# Mutating a nanobody against a helix-turn-helix domain

The target was a helix-turn-helix domain protein from Gammaproteobacteria.

Target sequence: MKSTLTDEQKQNLLIDLLRQHMLGELTQGQLLKYLRKQFLGISQGEFADQVGVSRRSLTDIELDKGSPAQAMINKVFEPFGVKSSLAPIEPHLACYLLVGKTLG

Its binding site lay mostly on helices, mixing hydrophobic residues (Leu14, Phe39, Leu40, Pro79, Phe80) with polar ones (Gln11, Gln50, Lys75, Glu78). The binder was a 120-residue nanobody, with three variable loops (CDR1 to CDR3) on a framework.

Starting sequence: QVQLQESGGGLVQPGGSLRLSCTASESISSFFHIGWYRQISGKERELVARILIWYGLTDYSDSVKGRFTITRDNTKNTVYLQMNSLKRGDTAVYYCNALDPRSDRGKFIWGQGTQVTVSS

Numbering ran sequentially along each chain, not by an antibody scheme. However plausible, all structures and binding effects here were computed, not measured. Each design added binder mutations to the baseline, the best sequence up to that point.

## 1. R50H+W54L

In CDR2, Arg50 formed a salt bridge with target Glu78 and hydrogen-bonded to its backbone, while Trp54 packed against target Gln11 and Phe39. In the presence of R50H+W54L, predicted binding appeared greatly diminished. No reliable pose emerged. Histidine is shorter than arginine and mostly neutral, and leucine covers less surface than tryptophan, so either could have been responsible.

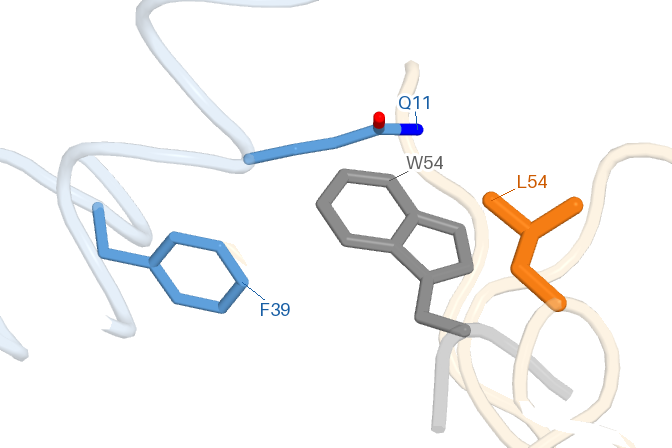
W54L overlaid on the baseline pose near target Gln11 and Phe39, with the old side chain gray, the new one orange and target residues blue. Throughout, dashed lines are the polar contacts of just the one model drawn; the description keeps to bonds found in a majority of the models.

## 2. Y55F+L57I

Also in CDR2, Tyr55 lay against target Leu14 and hydrogen-bonded to the backbone of target Phe80; Leu57 made no lasting contact. Following Y55F+L57I, the binder was predicted to bind less tightly. Phe55 still met Leu14, and binder Pro101 reached target Lys10, but the hydrogen bond went with the hydroxyl. That loss may have contributed, although L57I was not tested separately.

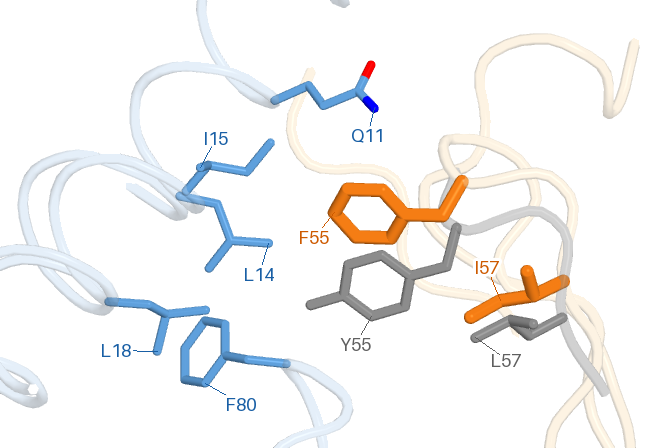
Y55F+L57I with target Leu14, Ile15 and Phe80.

## 3. Y55D+P101V

Tyr55, with its Leu14 and Phe80 contacts, was mutated alongside CDR3 Pro101, which rested on target Phe39. Y55D+P101V yielded a binder predicted to be about equivalent to the baseline, and was not kept. Asp55 lost hold of the target, while Val101 retained Phe39. Elsewhere some contacts lapsed, but binder Leu47, Arg105 and Gly106 engaged target Glu78, Glu46 and Leu40, respectively, perhaps compensating.

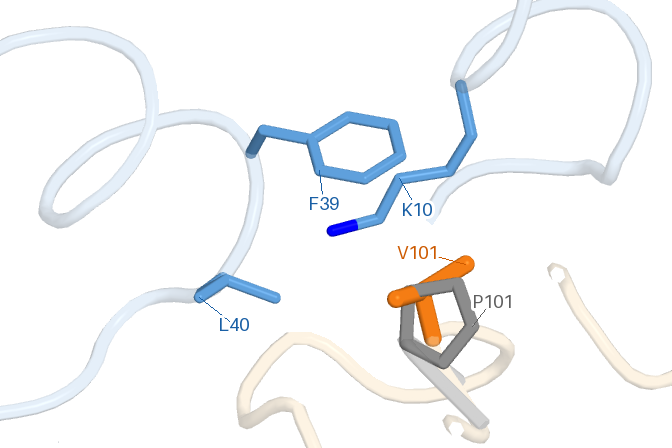
P101V with target Lys10, Phe39 and Leu40.

## 4. W54S+P101E

Trp54 and Pro101 both touched target Phe39, and Trp54 also covered Gln11. W54S+P101E was flagged as probably far looser than the baseline. The complex could not be modelled confidently. A small polar residue and an acid were presumably poor partners for the phenyl ring, though their effects could not be separated.

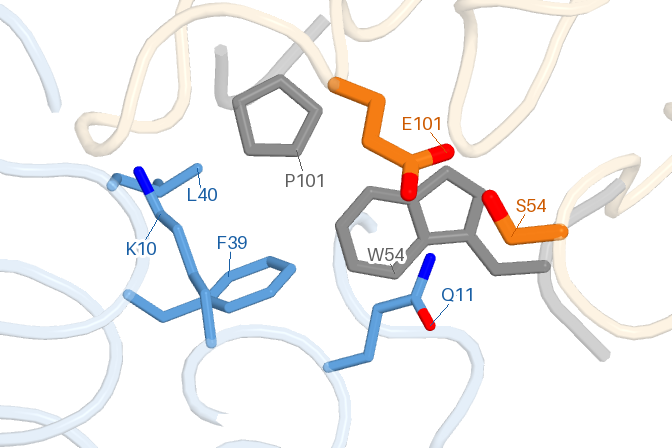
W54S+P101E overlaid on the baseline pose near target Lys10, Gln11 and Phe39.

## 5. F32M+Y55H

Phe32 in CDR1 sat against target Leu14, Phe39 and Phe80, sharing Leu14 and Phe80 with Tyr55. Grafting F32M+Y55H onto the baseline sharply loosened its predicted grip. No dependable pose remained. Since design 3 had tolerated losing Tyr55, suspicion fell on flexible methionine replacing a flat ring, though histidine was not cleared.

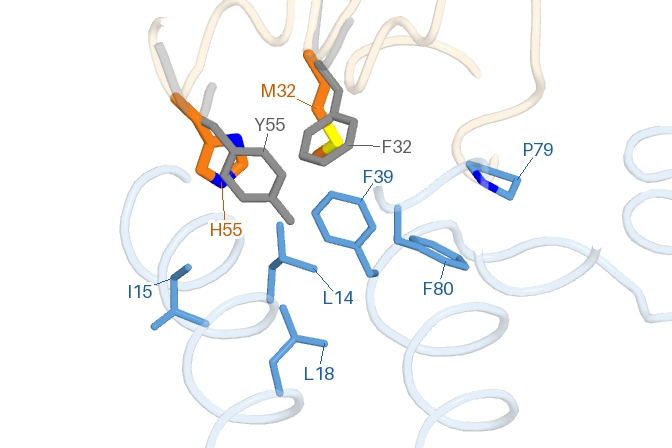
F32M+Y55H overlaid on the baseline pose near target Leu14, Phe39 and Phe80.

## 6. T58E

Thr58 in CDR2 had no stable contact with the target. The T58E variant showed essentially unchanged predicted binding, and the baseline stayed. Glu58 found no partner either, so the added charge probably lay too far away to matter.

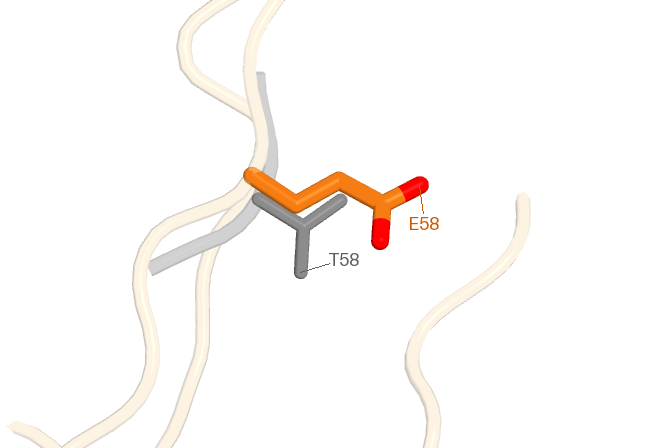
T58E, with no target residue close enough to draw.

## 7. F108Y

Phe108 in CDR3 nestled among target Leu40, Ile42, Phe47, Gln50 and Pro79. With F108Y present, modelled binding appeared greatly diminished. The variant had no confident placement. Only a hydroxyl had been added, suggesting that this largely hydrophobic pocket lacked either room or a hydrogen-bonding partner for it.

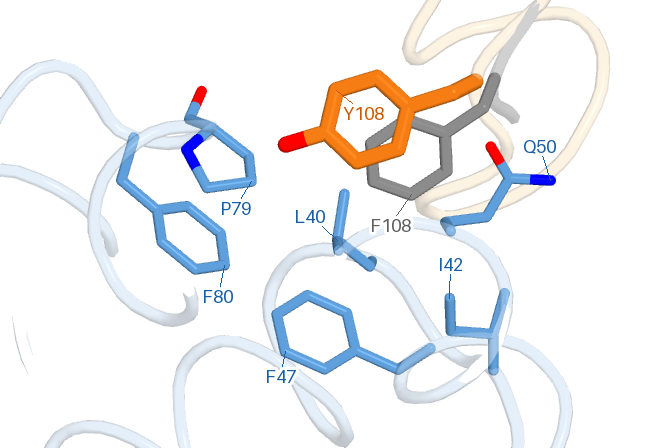
F108Y overlaid on the baseline pose amid target Leu40, Ile42, Phe47, Gln50 and Pro79.

## 8. G106A

Gly106 in CDR3 only grazed target Glu46. Following G106A, the binder was predicted to bind more tightly, and it became the baseline. Ala106 packed against target Leu40 and made a backbone-to-backbone hydrogen bond with it, as binder Lys107 lost its own bond to that residue. Binder Ser103 and Arg105 gained a backbone hydrogen bond to target Lys10 and a salt bridge with target Glu46, respectively. Alanine permits fewer backbone shapes than glycine, so it may have steadied the loop while adding a little hydrophobic surface.

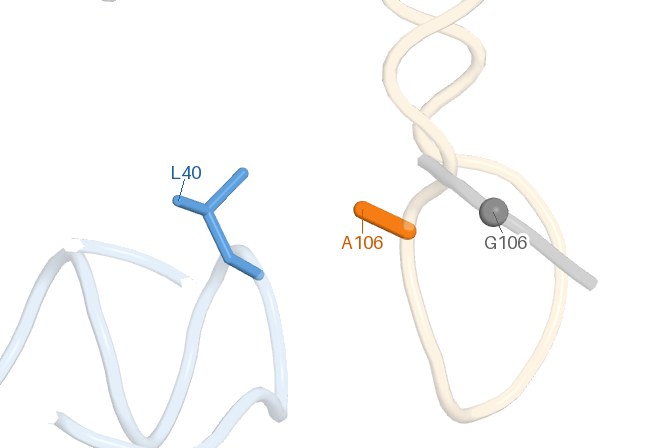
G106A beside target Leu40, with the earlier binder overlaid on the variant's pose.

## 9. F32Y+R105P

Phe32 touched target Leu14, Phe39 and Phe80, and Arg105 in CDR3 paired with target Glu46. F32Y+R105P, applied to this binder, yielded a far looser predicted complex. Tyr32 took over the hydrogen bond to the Phe80 backbone from binder Tyr55 but left Phe39. Pro105 met target Ile42, and the salt bridge was gone. Losing the charge and constraining the loop could explain the drop, but neither mutation was isolated.

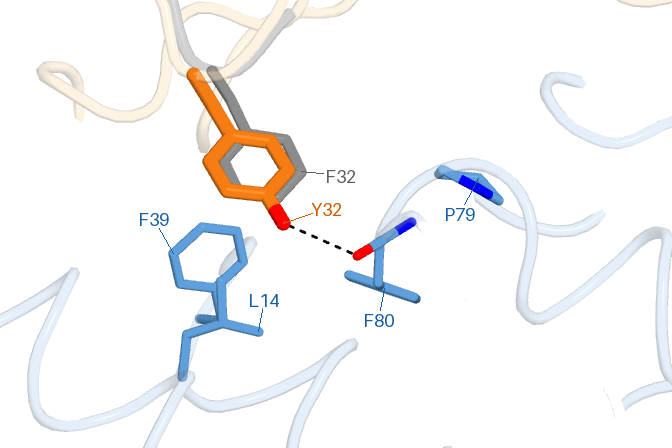
F32Y with target Leu14, Phe39 and Phe80.

## 10. F31L+Y55F

Phe31 in CDR1 had no persistent contact, whereas Tyr55 again held target Leu14 and the Phe80 backbone. F31L+Y55F was flagged as likely to bind far more loosely than the baseline. No trustworthy pose was found. Y55F had now appeared in two designs predicted to be weaker, each time with a companion mutation.

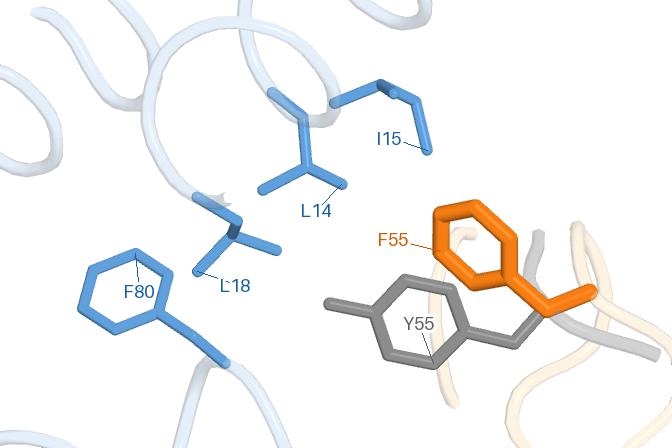
Y55F overlaid on the baseline pose near target Leu14, Ile15 and Phe80.

## 11. F31L

Phe31, still without a steady target partner, was now mutated alone. Grafting F31L onto the baseline left its predicted grip about unchanged, and it was not kept. Leu31 also stayed off the target, although binder Arg50 lost its salt bridge with target Glu78. This pointed to Y55F, or the combination, as the problem in design 10. The missing hydroxyl was an incomplete explanation, because Asp55 had made no such hydrogen bond in design 3.

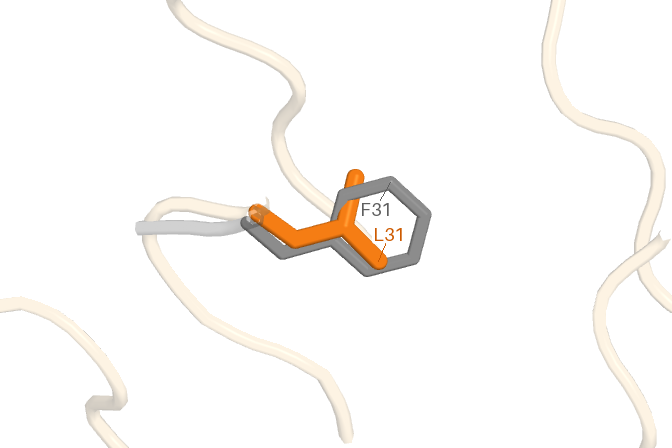
F31L, with no target residue within drawing range.

## 12. F32Y+P101V

Phe32 lay on target Leu14, Phe39 and Phe80, and the backbone of Pro101 now hydrogen-bonded to target Lys10. The F32Y+P101V variant showed better predicted binding and became the baseline. Tyr32 packed against Leu14 and Phe39 and hydrogen-bonded to the Phe80 backbone, while binder Tyr55 lost its contacts. Val101 kept the Lys10 bond and added packing on Lys10 and Phe39. Both mutations plausibly suited this hydrophobic patch with its polar edge, though neither could be credited alone. The result also made R105P the likelier liability in design 9.

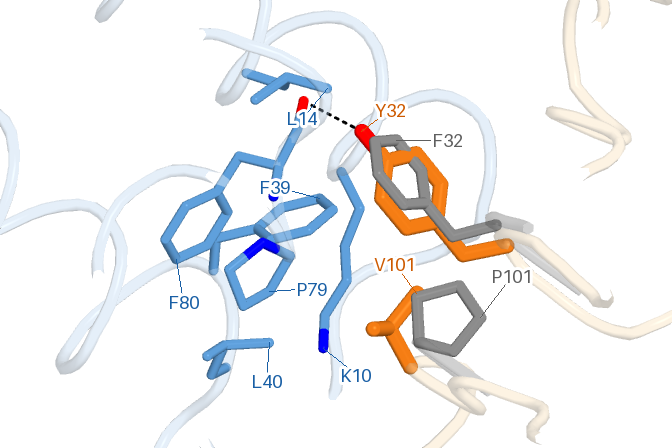
F32Y+P101V with target Lys10, Leu14, Phe39 and Phe80.

## 13. H33S+S103G

His33 in CDR1 hydrogen-bonded to the backbone of target Pro79, and Ser103 in CDR3 used its own backbone to bond to target Lys10. In the presence of H33S+S103G, predicted binding appeared enhanced, and both mutations were carried forward. Ser33 made no steady contact, while Gly103 kept the Lys10 bond, which needed no side chain. Binder Tyr55 returned to target Leu14, but binder Val101 and Phe108 stopped packing on target Lys10 and Leu40, respectively. These contacts did not readily explain the gain.

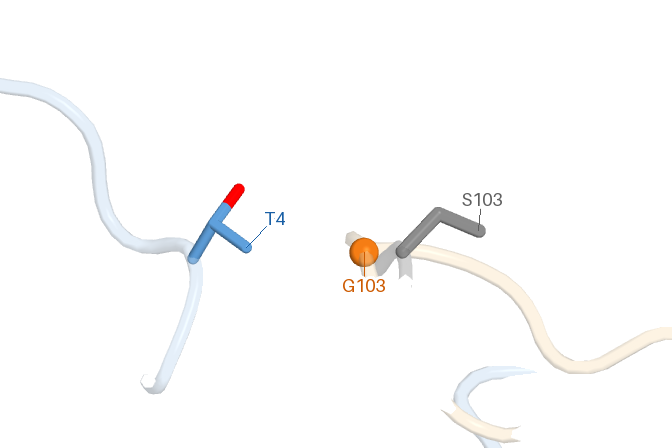
S103G near target Thr4.

## 14. Y32L+F108D

Tyr32 held target Leu14, Phe39 and the Phe80 backbone, while Phe108 rested on target Gln50 and Pro79. After Y32L+F108D, the binder was expected to bind far less tightly. Its position on the target became uncertain. Leucine could not supply the hydrogen bond and aspartate brought charge to a largely nonpolar pocket, so either may have been costly.

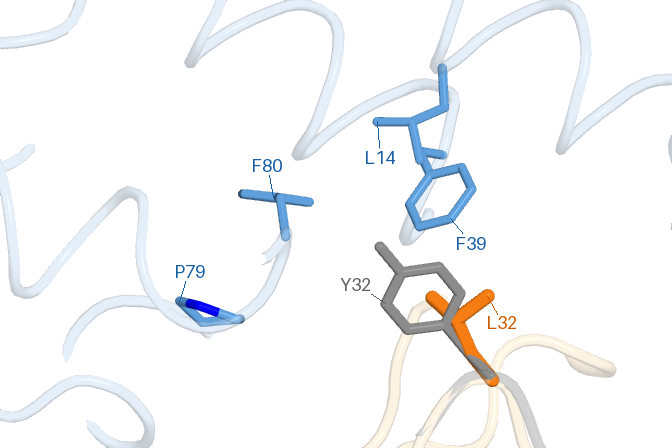
Y32L overlaid on the baseline pose near target Leu14, Phe39 and Phe80.

## 15. G103P

Gly103 made a backbone hydrogen bond to target Lys10. G103P yielded a binder predicted to be much looser. Pro103 merely brushed target Ser3, Leu5 and Asp7, and the Lys10 bond vanished. So did the bonds from binder Arg105 to target Glu46 and from binder Ala106 to target Leu40, despite some regained packing elsewhere. Proline's rigid ring probably forbade a loop shape that both serine and glycine allowed.

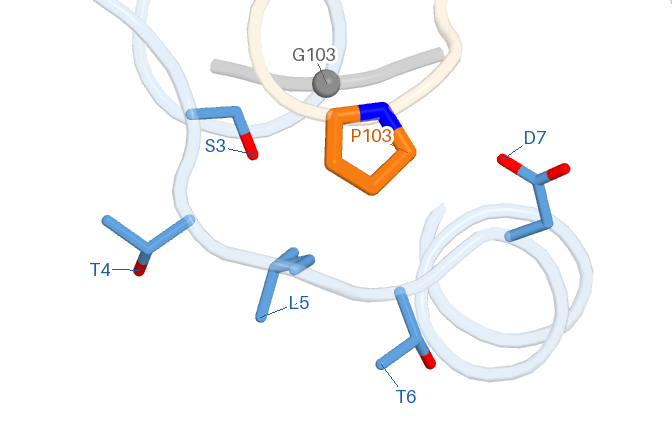
G103P with target Ser3, Thr4, Leu5 and Asp7.

## 16. F108A

Phe108 lay against target Gln50 and Pro79. F108A was flagged as probably much looser than the baseline. No convincing pose resulted, and alanine presumably left the pocket unfilled. Together with F108Y, this suggested a need for both the size and the nonpolar character of phenylalanine.

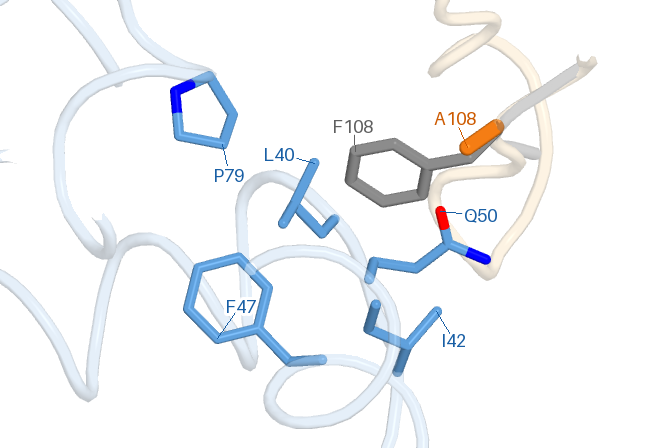
F108A overlaid on the baseline pose near target Phe47, Gln50 and Pro79.

## 17. L99Y

Leu99 in CDR3 packed against target Leu40. Grafting L99Y onto the baseline greatly loosened its modelled grip. Tyr99 actually touched more of the target, adding Pro79 and Gln50 and hydrogen-bonding to the latter. However, binder Trp110 lost its bond to Gln50, and the backbone of binder Ala106 switched from Leu40 to Gln50. The larger ring probably displaced its neighbours, a reminder that extra contacts need not mean a better fit.

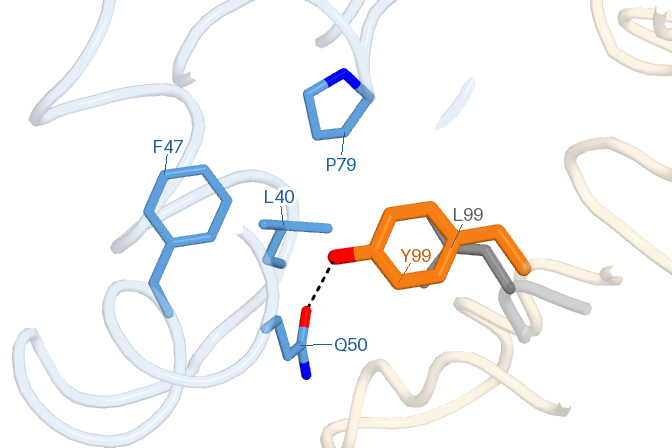
L99Y with target Leu40, Gln50 and Pro79.

## 18. R105F+A106Y

Arg105 formed the salt bridge with target Glu46, and Ala106 held target Leu40 through packing and a backbone hydrogen bond. The R105F+A106Y variant showed far poorer predicted binding. It could not be placed reliably. Lost charge, crowding beside Leu40, or both could have been responsible.

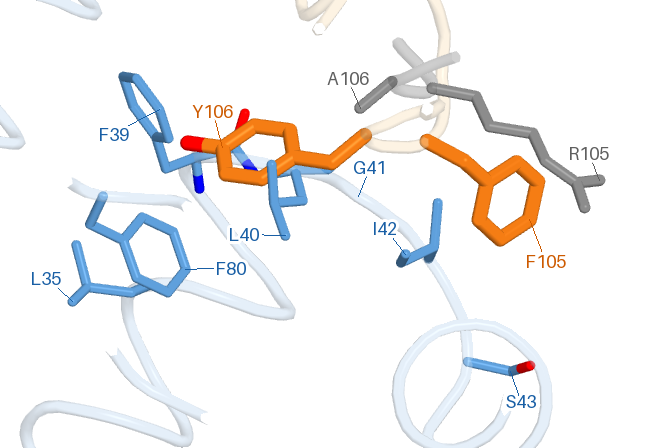
R105F+A106Y overlaid on the baseline pose near target Phe39, Leu40, Gly41 and Ile42.

## The resulting binder

Design 13 was the best overall, carrying F32Y+H33S+P101V+S103G+G106A. It had a confidently modelled interface and was predicted to bind far better than the starting nanobody.

Final sequence: QVQLQESGGGLVQPGGSLRLSCTASESISSFYSIGWYRQISGKERELVARILIWYGLTDYSDSVKGRFTITRDNTKNTVYLQMNSLKRGDTAVYYCNALDVRGDRAKFIWGQGTQVTVSS

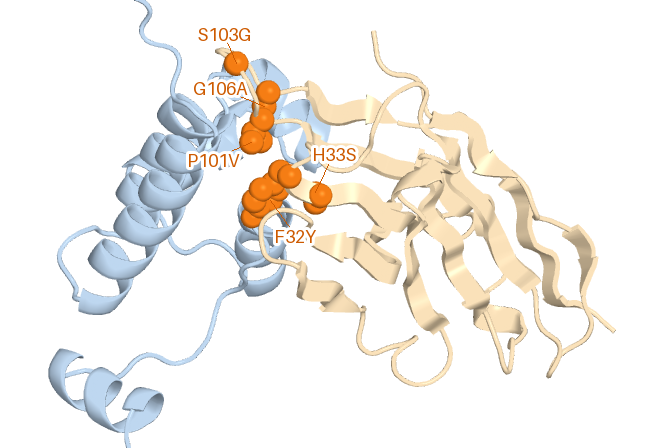
The final complex, with the target pale blue, the binder pale orange and side chains that differ from the start as orange spheres.

## What this target wanted

The predictions favored hydrophobic cover for target Leu14 and Phe39, supplied by binder Tyr32, Trp54, Tyr55 and Val101, with Tyr32 also bonding to the target's Phe80 backbone. The clearest preference was for phenylalanine at binder position 108, against target Gln50 and Pro79. Beside target Leu40, they favored leucine at binder position 99 and small alanine at 106. Position 103 suited glycine or serine, whose backbones could bond to target Lys10.

Around this core, the best model paired binder Arg50 with target Glu78 and binder Arg105 with target Glu46. Framework Tyr37, Glu44 and Trp110 bonded to target Glu78, Lys75 and Gln50, respectively, but were never mutated. The mutations tried alone at binder positions 31 and 58 made little predicted difference.

The predictions argued against shrinking Phe108 or making it polar, putting tyrosine at 99, and putting proline at 103. Less certainly, since the evidence came from paired mutations, they disfavored Y55F, losing the aromatic ring at 32 or 54, replacing Arg50 or Arg105, and adding bulk at 106.